We start with a nanobody of 121 residues, modelled against an SMI1/KNR4 family protein from Periweissella cryptocerci.

Here is the target: MDKYKFLSKYTLSDSKAIPVKNSRKLGEIRVPEYWLAILDEKDIEKKKNIVLNEWKKYVKVELRNTIQYLESFLKNIELFRVEDDVYLLYTIESYQTNKTMYYAGGNPLTIHRDMNDNLKALWGNIPIALRNFYEKLHDGFYYYPSQSMGLDKMLNIESMDDVELPLNIEPKINIQNTYNFLSTGSGSYVTLDITNDENVKTMIWLKDFEPMLDLEFWDAIDEYYYIGFDE

And here is the starting binder: QVQLQESGGGLVQAGGSLRLSCAASGRTHSILSMGWYRQAPGKERELVATIFLNIYILYADSVRGRFTIARDNAKNTVYLQMNSLNPEDTAVYYCNALQLSVPLGRIYEYWGQGTQVTVSS

Computed backbone of the complex, before any changes:
């Protein structure tokens, strides 16, 4: 199946995923400077260096294993567009299976448009590396066909406020200020309680289990990227 | 699609040690956790120890300090080292694994057949 026909199959609302081959195809849509550099570059290895150097500016330590995987197994990087939204498409070859895995990185210049009002009020409490990721690198970075297995786009980041907690967990977190930054699908999440910027609390949610507490956010995110890439 | 095979159970005197092994086979790539539960006669199955995401370890309070869980990712095998065993540790020990299905986002749970551990006075 043609790459963009495949991506369009998994694009919502019957919209088409269309390659962006030059800056004129962006119209009035603004993208980061490093995206323009990728767009103007023809050498695949140079494109990879541009994007991975940008990752290293913001998440070099936090996503070390993700970056190492991409250094070895990212095969192409290109821009594509769905209506007014522009993405970077990462073509990754799974080390274990040799399958092609399509990840999308969203446009970081649009995150404030999509952020809900309560999250806006708490955004300053987000750890600096995560703020930089969303503001500078990508509006999420996820497996495109399922829109999962990675940091989600801002539009899909919501409070867990509708979830009933076990009594032993309830006093430990503020569920109203607990946001789902990563979904694995069917009721599994990595979340942050961002009530207090000095004590941001990470939780992992698995269906039918109590939420796990006292976890390192970036270790969890880095592991889920590996699982998704190497599927 | 994951098969779990336990080994290492048996009879041991109080104060002794045993090491349980559980090997996973089949499609093992996206296993999120491996661990051990146990069930004594007339009791409900209870968590003993589990490893999530290869970096997070959880122990039941009753075994903390005496039992150690470890995972060998190259062999897709989890081990439970049980030290300072007492008669209350007598149970069938079951290996457990949770696997993430990436296309559907579902969590699948697998169980081994169990291995008997008997601690004599």
């Amino acid at each position: 199946m043609d790459k963009y026909k495949f991506l369009s199959k998994y694009t919502l609302s019957d919209s088409k995923a269309i390659p962006v081959k030059n800056s004129r195809k962006l119209g009035e849509i603004r993208v980061p400077e490093y995206w323009l550099a990728i767009l103007d570059e023809k050498d695949i290895e140079k494109k990879k260096n541009i994007v991975l150097n940008e990752w290293k500016k913001y998440v070099k330590v936090e996503l070390r294993n993700t970056i190492q995987y991409l250094e070895s197994f990212l095969k192409n990087i290109e821009l594509f567009r769905v209506e007014d939204d522009v993405y970077l498409l990462y073509t990754i070859e799974s080390y274990q299976t040799n399958k092609t895995m399509y990840y999308a990185g969203g446009n970081p210049l649009t995150i404030h448009r999509d952020m809900n009002d309560n999250l806006k009020a708490l955004w300053g409490n987000i750890p600096i590396a995560l703020r930089n990721f969303y503001e500078k690198l990508h509006d999420g970075f996820y497996y495109y066909p399922s829109q999962s297995m990675g940091l989600d786009k801002m539009l899909n980041i919501e409070s867990m406020d509708d979830v009933e907690l076990p009594l032993n967990i309830e006093p430990k977190i503020n569920i109203q200020n607990t946001y789902n930054f990563l979904s694995t699908g069917s009721g599994s999440y990595v979340t942050l309680d961002i009530t207090n910027d000095e004590n941001v609390k990470t939780m992992i949610w698995l269906k039918d289990f109590e939420p796990m507490l006292d976890l390192e956010f970036w270790d969890a995110i880095d592991e889920y990227y590996y699982i998704g890439f190497d599927e | 699609q994951v098969q779990l095979q336990e080994s290492g159970g048996g009879l041991v005197q109080a104060g002794g040690s045993l090491r349980l092994s559980c090997a996973a086979s089949g499609r093992t790539h996206s296993i999120l956790s491996m661990g051990w539960y146990r069930q004594a006669p007339g009791k409900e199955r209870e968590l003993v120890a589990t490893i999530f995401l290869n970096i997070y370890i959880l122990y039941a309070d009753s075994v903390r300090g005496r039992f150690t869980i470890a995972r060998d990712n190259a062999k897709n095998t989890v081990y439970l080292q049980m030290n300072s065993l007492n008669p209350e540790d007598t149970a069938v020990y079951y290996c457990n694994a949770l696997q993430l299905s990436v296309p559907l986002g579902r969590i699948y749970e697998y169980w081994g057949q169990g291995t008997q551990v008997t601690v004599s006075s």

Numbering runs sequentially along each chain, with no antibody scheme, and residues are the binder's unless I call them the target's. In CDR1, His29 rests against target Gln96 and Glu231. In CDR2, Phe52 and Tyr56 cover a hydrophobic patch, target Leu206, Met212 and Leu215, while Leu53 and Ile55 lie along a target helix. CDR3 reaches target Phe209 and Met149, and its backbone hydrogen-bonds to target Ser186.

Every structure and binding effect I describe is computed, not measured. Each variant is made from the best design so far, which I call the template.

The predicted status of Val102→Thr + Arg106→Pro is diminished affinity versus the template. Val102 sits against target Met149 and Glu231, whereas the more polar threonine only grazes the glutamate. Proline gives up arginine's faint contact with target Ser186, and Leu104 loses its backbone hydrogen bond to that serine. Either mutation could be responsible.

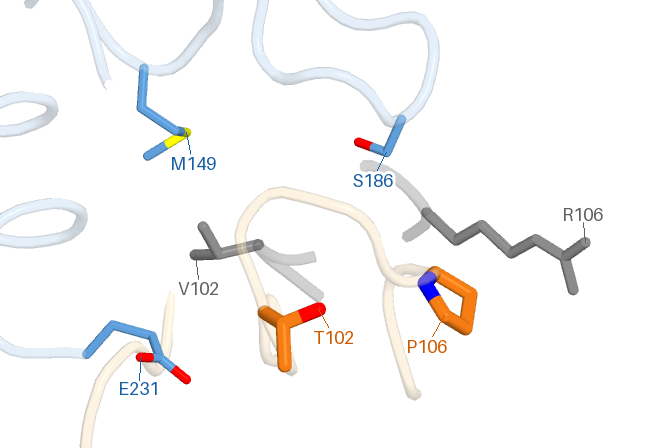
Val102→Thr + Arg106→Pro near target Met149, Ser186 and Glu231, with old side chains gray, new ones orange and target residues blue. Each close-up shows one of several predicted models, with close polar atoms joined by dashes; only those that persist from model to model count as bonds in the text.

Under Phe52→Gly + Tyr56→Trp, predicted affinity moves sharply downward. The variant cannot be placed reliably, so we have no new contacts to read. Glycine removes the ring that lies on target Leu206 and Met212, and tryptophan may be too bulky for tyrosine's place beside target Leu215.

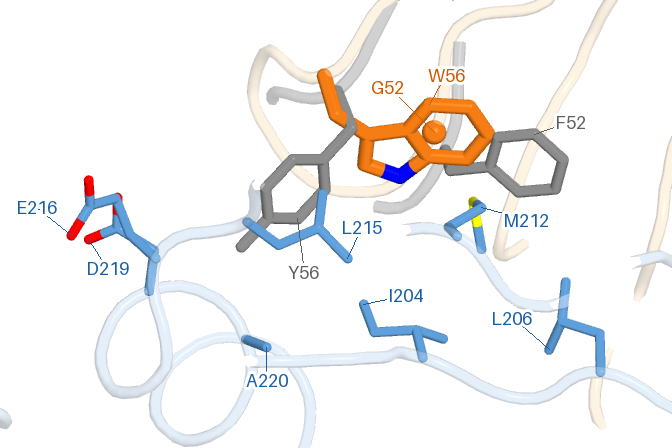
Phe52→Gly + Tyr56→Trp laid onto the template's pose, near target Leu206, Met212 and Leu215.

Think of Asn54→Lys + Ile107→His as a predicted downgrade to binding. Both original residues make only glancing contact. Lysine now forms a salt bridge with target Glu223, and histidine hydrogen-bonds to target Ser186. But Leu104 loses its backbone bond to that serine, so the new contacts may not repay a disturbed loop.

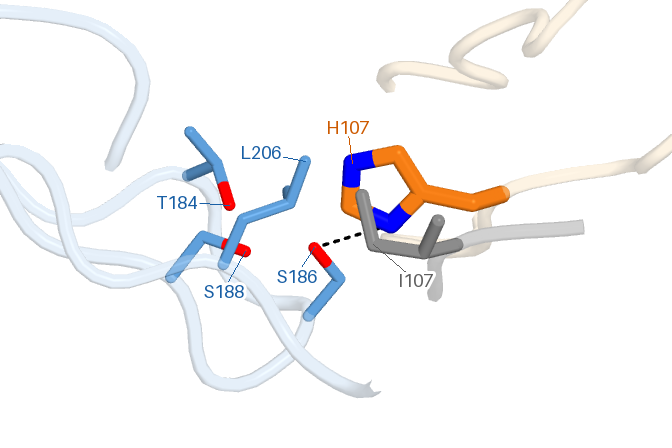
Ile107→His beside target Ser186, Ser188 and Leu206.

As a variant of the template, Ser101→Asn + Arg106→Glu is a stronger predicted binder, and we carry both mutations forward. Position 101 still has no stable contact, and position 106 still just brushes target Ser186. Elsewhere, Ile55 gains packing against target Ala220, but the contacts don't really explain the improvement.

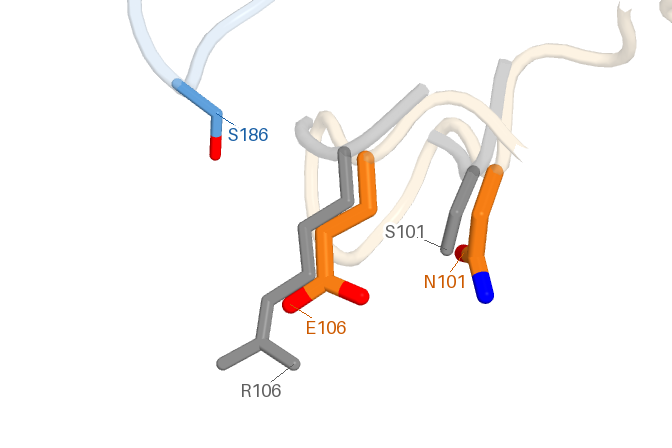
Ser101→Asn + Arg106→Glu, shown with target Ser186.

Ser30→Leu + Ile107→Ala, compared with the template, is predicted to reduce affinity greatly, and no trustworthy pose emerges. Ser30 hydrogen-bonds to target Glu231, which a leucine side chain cannot do. Alanine shortens a residue that skims target Ser188 and Leu206. Both changes may matter.

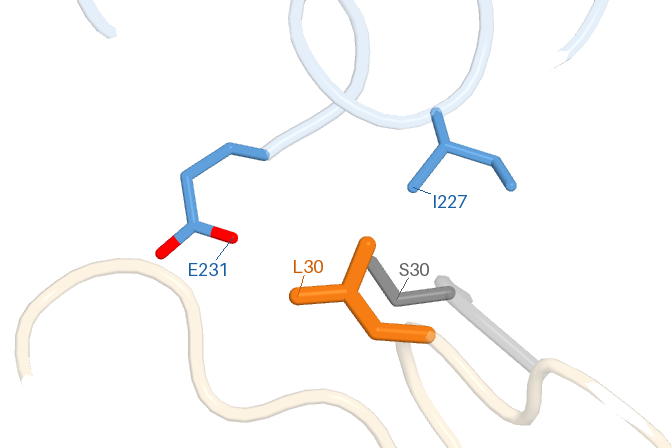
Ser30→Leu near target Ile227 and Glu231.

Here's the takeaway for Leu98→Thr + Pro103→Glu: predicted binding deteriorates. Position 103 trades packing against target Glu231 for a salt bridge with target Lys99. Meanwhile, threonine lets go of target Phe209, and the bond from the Leu104 backbone to target Ser186 disappears. Those losses plausibly outweigh the new charge pair.

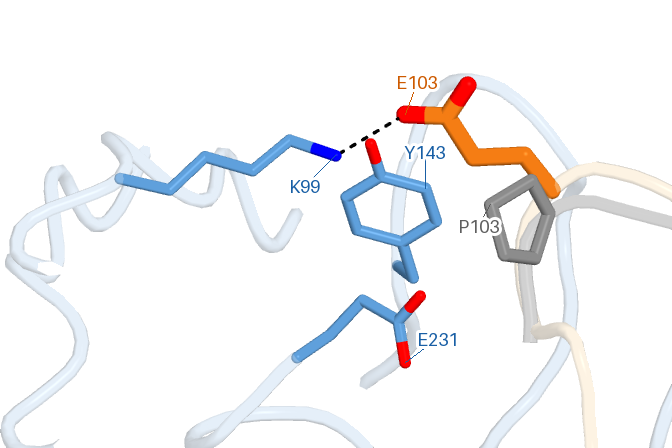
Pro103→Glu among target Lys99, Tyr143 and Glu231.

For Tyr56→Phe + Gly105→Asp, the predicted status is diminished affinity. Without its hydroxyl, the ring keeps target Leu215 but exchanges target Met212 for target Ile204, Asp219 and Ala220. Aspartate presses against target Gly185, where glycine passes lightly, and Leu104 again loses its bond. Perhaps this turn has little room for a side chain.

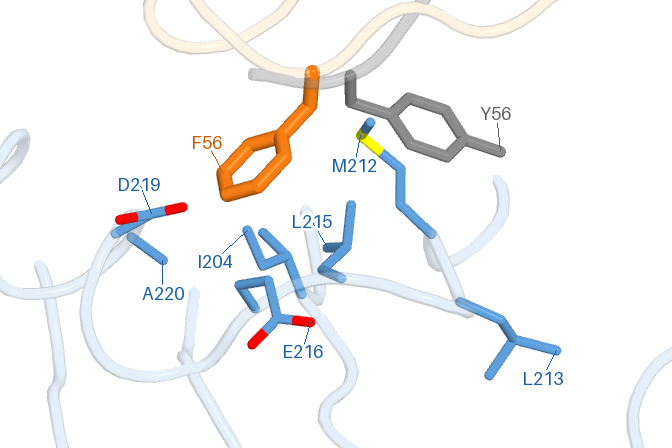
Tyr56→Phe with target Ile204, Met212, Leu215, Asp219 and Ala220.

Under Ile55→Tyr + Gly105→Thr, computed affinity moves downward. Tyrosine hydrogen-bonds to the target backbone at Glu216 and Ala220, but drops isoleucine's contact with target Leu215. Threonine bonds to target Ser186, which glycine only skims. Yet Ser30 and Leu104 both lose their hydrogen bonds, suggesting that the larger residues fit at a cost elsewhere.

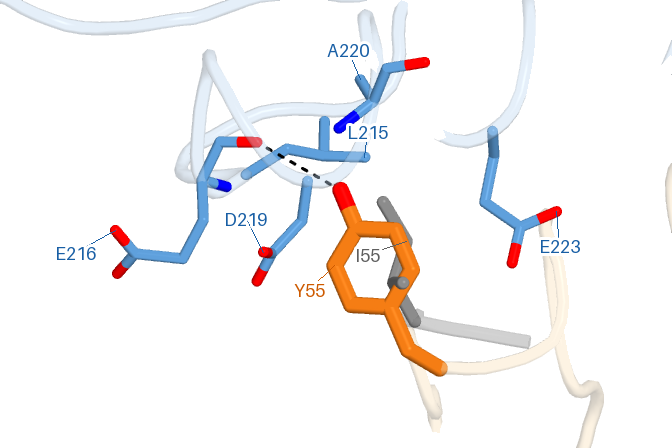
Ile55→Tyr beside target Leu215, Glu216, Asp219 and Ala220.

Think of Ser30→Thr as an expected downgrade to binding. Threonine keeps a hydroxyl, yet it leans on target Ile227 instead of bonding to target Glu231. His29 also leaves that glutamate, and CDR2 contacts shift. Since this mutation comes alone, I infer that even one extra methyl group unsettles the fit.

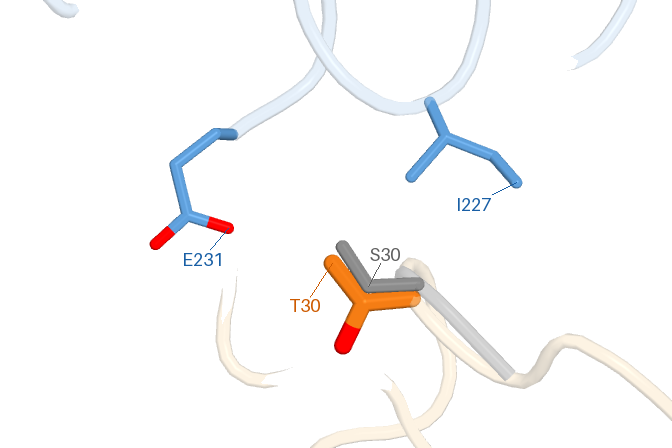
Ser30→Thr with target Ile227 and Glu231.

As a variant of the template, Pro103→Asp + Leu104→Glu is predicted to bind more strongly, so both mutations stay. Where proline rests on target Glu231, aspartate makes a salt bridge with target Lys99 and a hydrogen bond to target Tyr143. These gains seem to outweigh the like charge of that target glutamate and the loss of position 104's backbone bond. Glu104 has no lasting contact, though we cannot rule out a contribution.

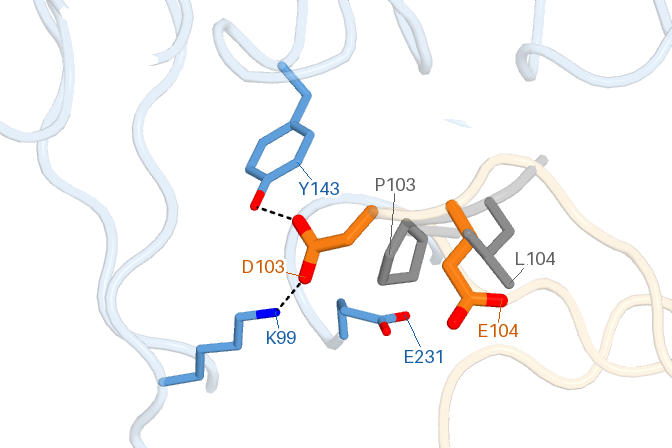
Pro103→Asp + Leu104→Glu near target Lys99, Tyr143 and Glu231.

Tyr56→Gln + Leu100→Tyr, compared with this template, is predicted to reduce affinity severely. Tyr100 keeps leucine's contacts with target Met149 and Thr184, adding a hydrogen bond to the latter's backbone. But glutamine loses target Met212, and Val102 comes off target Met149. The missing ring at 56 and crowding at 100 are both plausible causes.

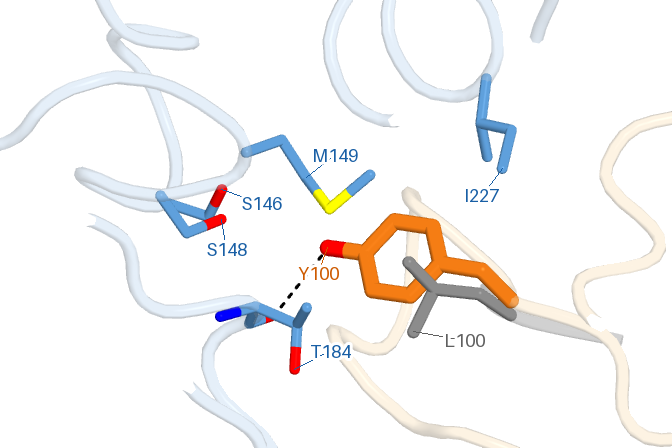
Leu100→Tyr beside target Met149 and Thr184.

The takeaway for Tyr56→Leu + Leu98→Thr is that modelled binding deteriorates badly. Leucine holds target Met212 but not target Leu215, and threonine once more abandons target Phe209. Giving up two hydrophobic contacts together probably explains the drop.

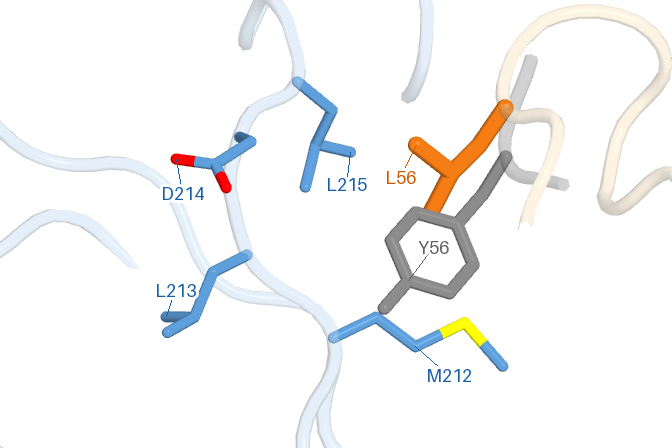
Tyr56→Leu near target Met212 and Leu215.

The computed status of Ser30→Gly + Phe52→Leu is diminished affinity. Glycine has no hydroxyl to offer target Glu231. Leucine keeps target Leu206 and Met212 and adds target Phe209, but misses target Ile204 and Tyr224, which the broader ring reaches. Either loss could account for the result.

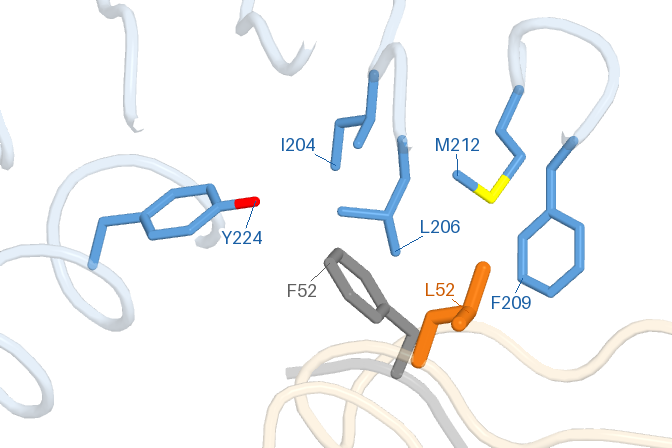
Phe52→Leu among target Ile204, Leu206, Phe209, Met212 and Tyr224.

Under Ile31→Met + Ile55→Val, expected affinity moves downward. Position 31 scarcely meets target Ile227 either way. Ile55 lies across target Asp219, Ala220 and Glu223, while valine only grazes the aspartate, making the shorter side chain the likelier cause.

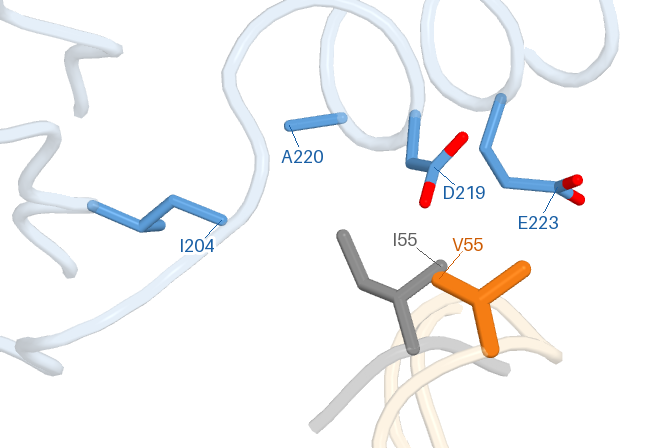
Ile55→Val beside target Asp219, Ala220 and Glu223.

Think of Thr28→Asn as a neutral mutation for predicted binding. Neither small polar residue keeps contact with the target, which fits the lack of effect. The template retains threonine.

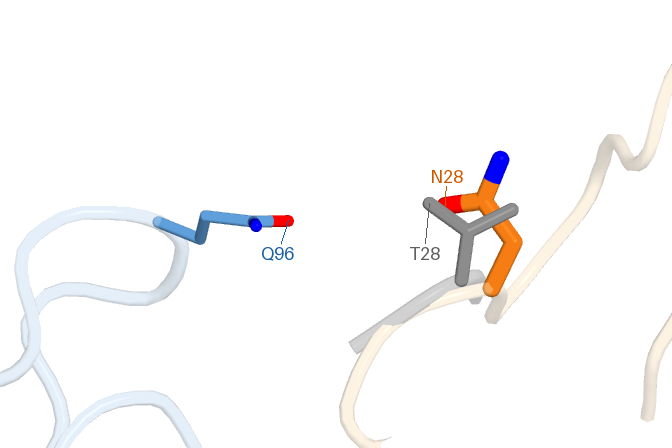
Thr28→Asn, shown with target Gln96.

As a variant of the template, Leu58→Lys is a stronger binder in the predictions, and we keep it. Leucine has no stable partner, whereas lysine reaches target Glu210 to form a salt bridge. That pairing likely supplies the gain, although Gly105 loses a hydrogen bond to the backbone of target Ser186.

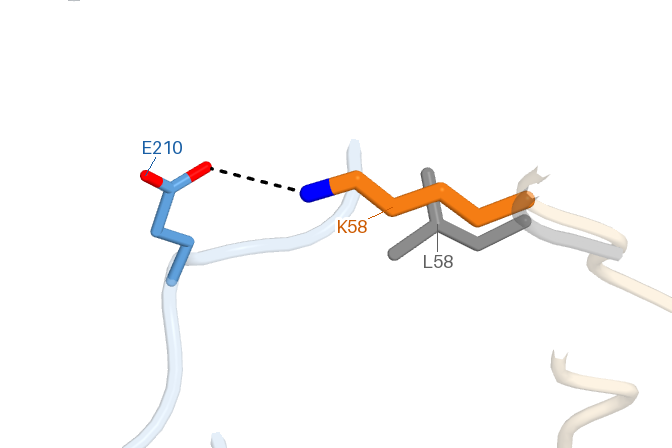
Leu58→Lys with target Glu210.

That brings us to the best design overall, predicted to bind far better than the start. It carries Leu58→Lys + Ser101→Asn + Pro103→Asp + Leu104→Glu + Arg106→Glu.

Here is its sequence: QVQLQESGGGLVQAGGSLRLSCAASGRTHSILSMGWYRQAPGKERELVATIFLNIYIKYADSVRGRFTIARDNAKNTVYLQMNSLNPEDTAVYYCNALQLNVDEGEIYEYWGQGTQVTVSS

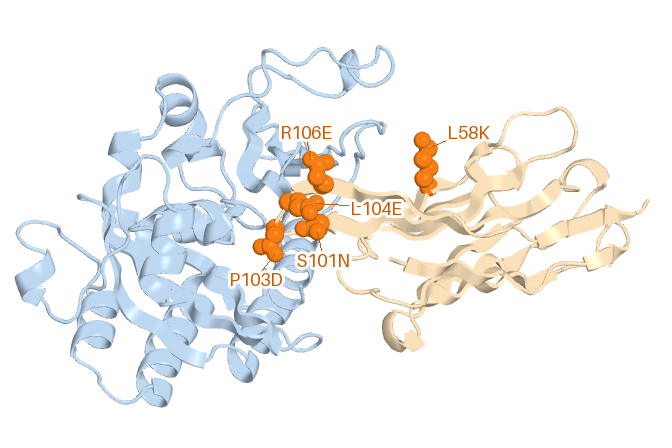
The whole final complex, target pale blue and binder pale orange, with side chains that differ from the start as orange spheres.

So what does this target want? The predictions favor a hydrophobic center: aromatic Phe52 and Tyr56 around target Met212, Leu53 and Ile55 along the target helix, Leu98 on target Phe209, and Leu100 and Val102 on target Met149. Around it they favor well-matched polar groups: a small serine at 30 for target Glu231, lysine at 58 for target Glu210, and aspartate at 103 for target Lys99 and Tyr143.

They disfavor shrinking the central side chains, making them more polar, or adding bulk at 30 and 105, though most of that evidence comes from paired mutations. Above all, they advise against gaining a hydrogen bond or salt bridge at the price of the hydrophobic packing already in place.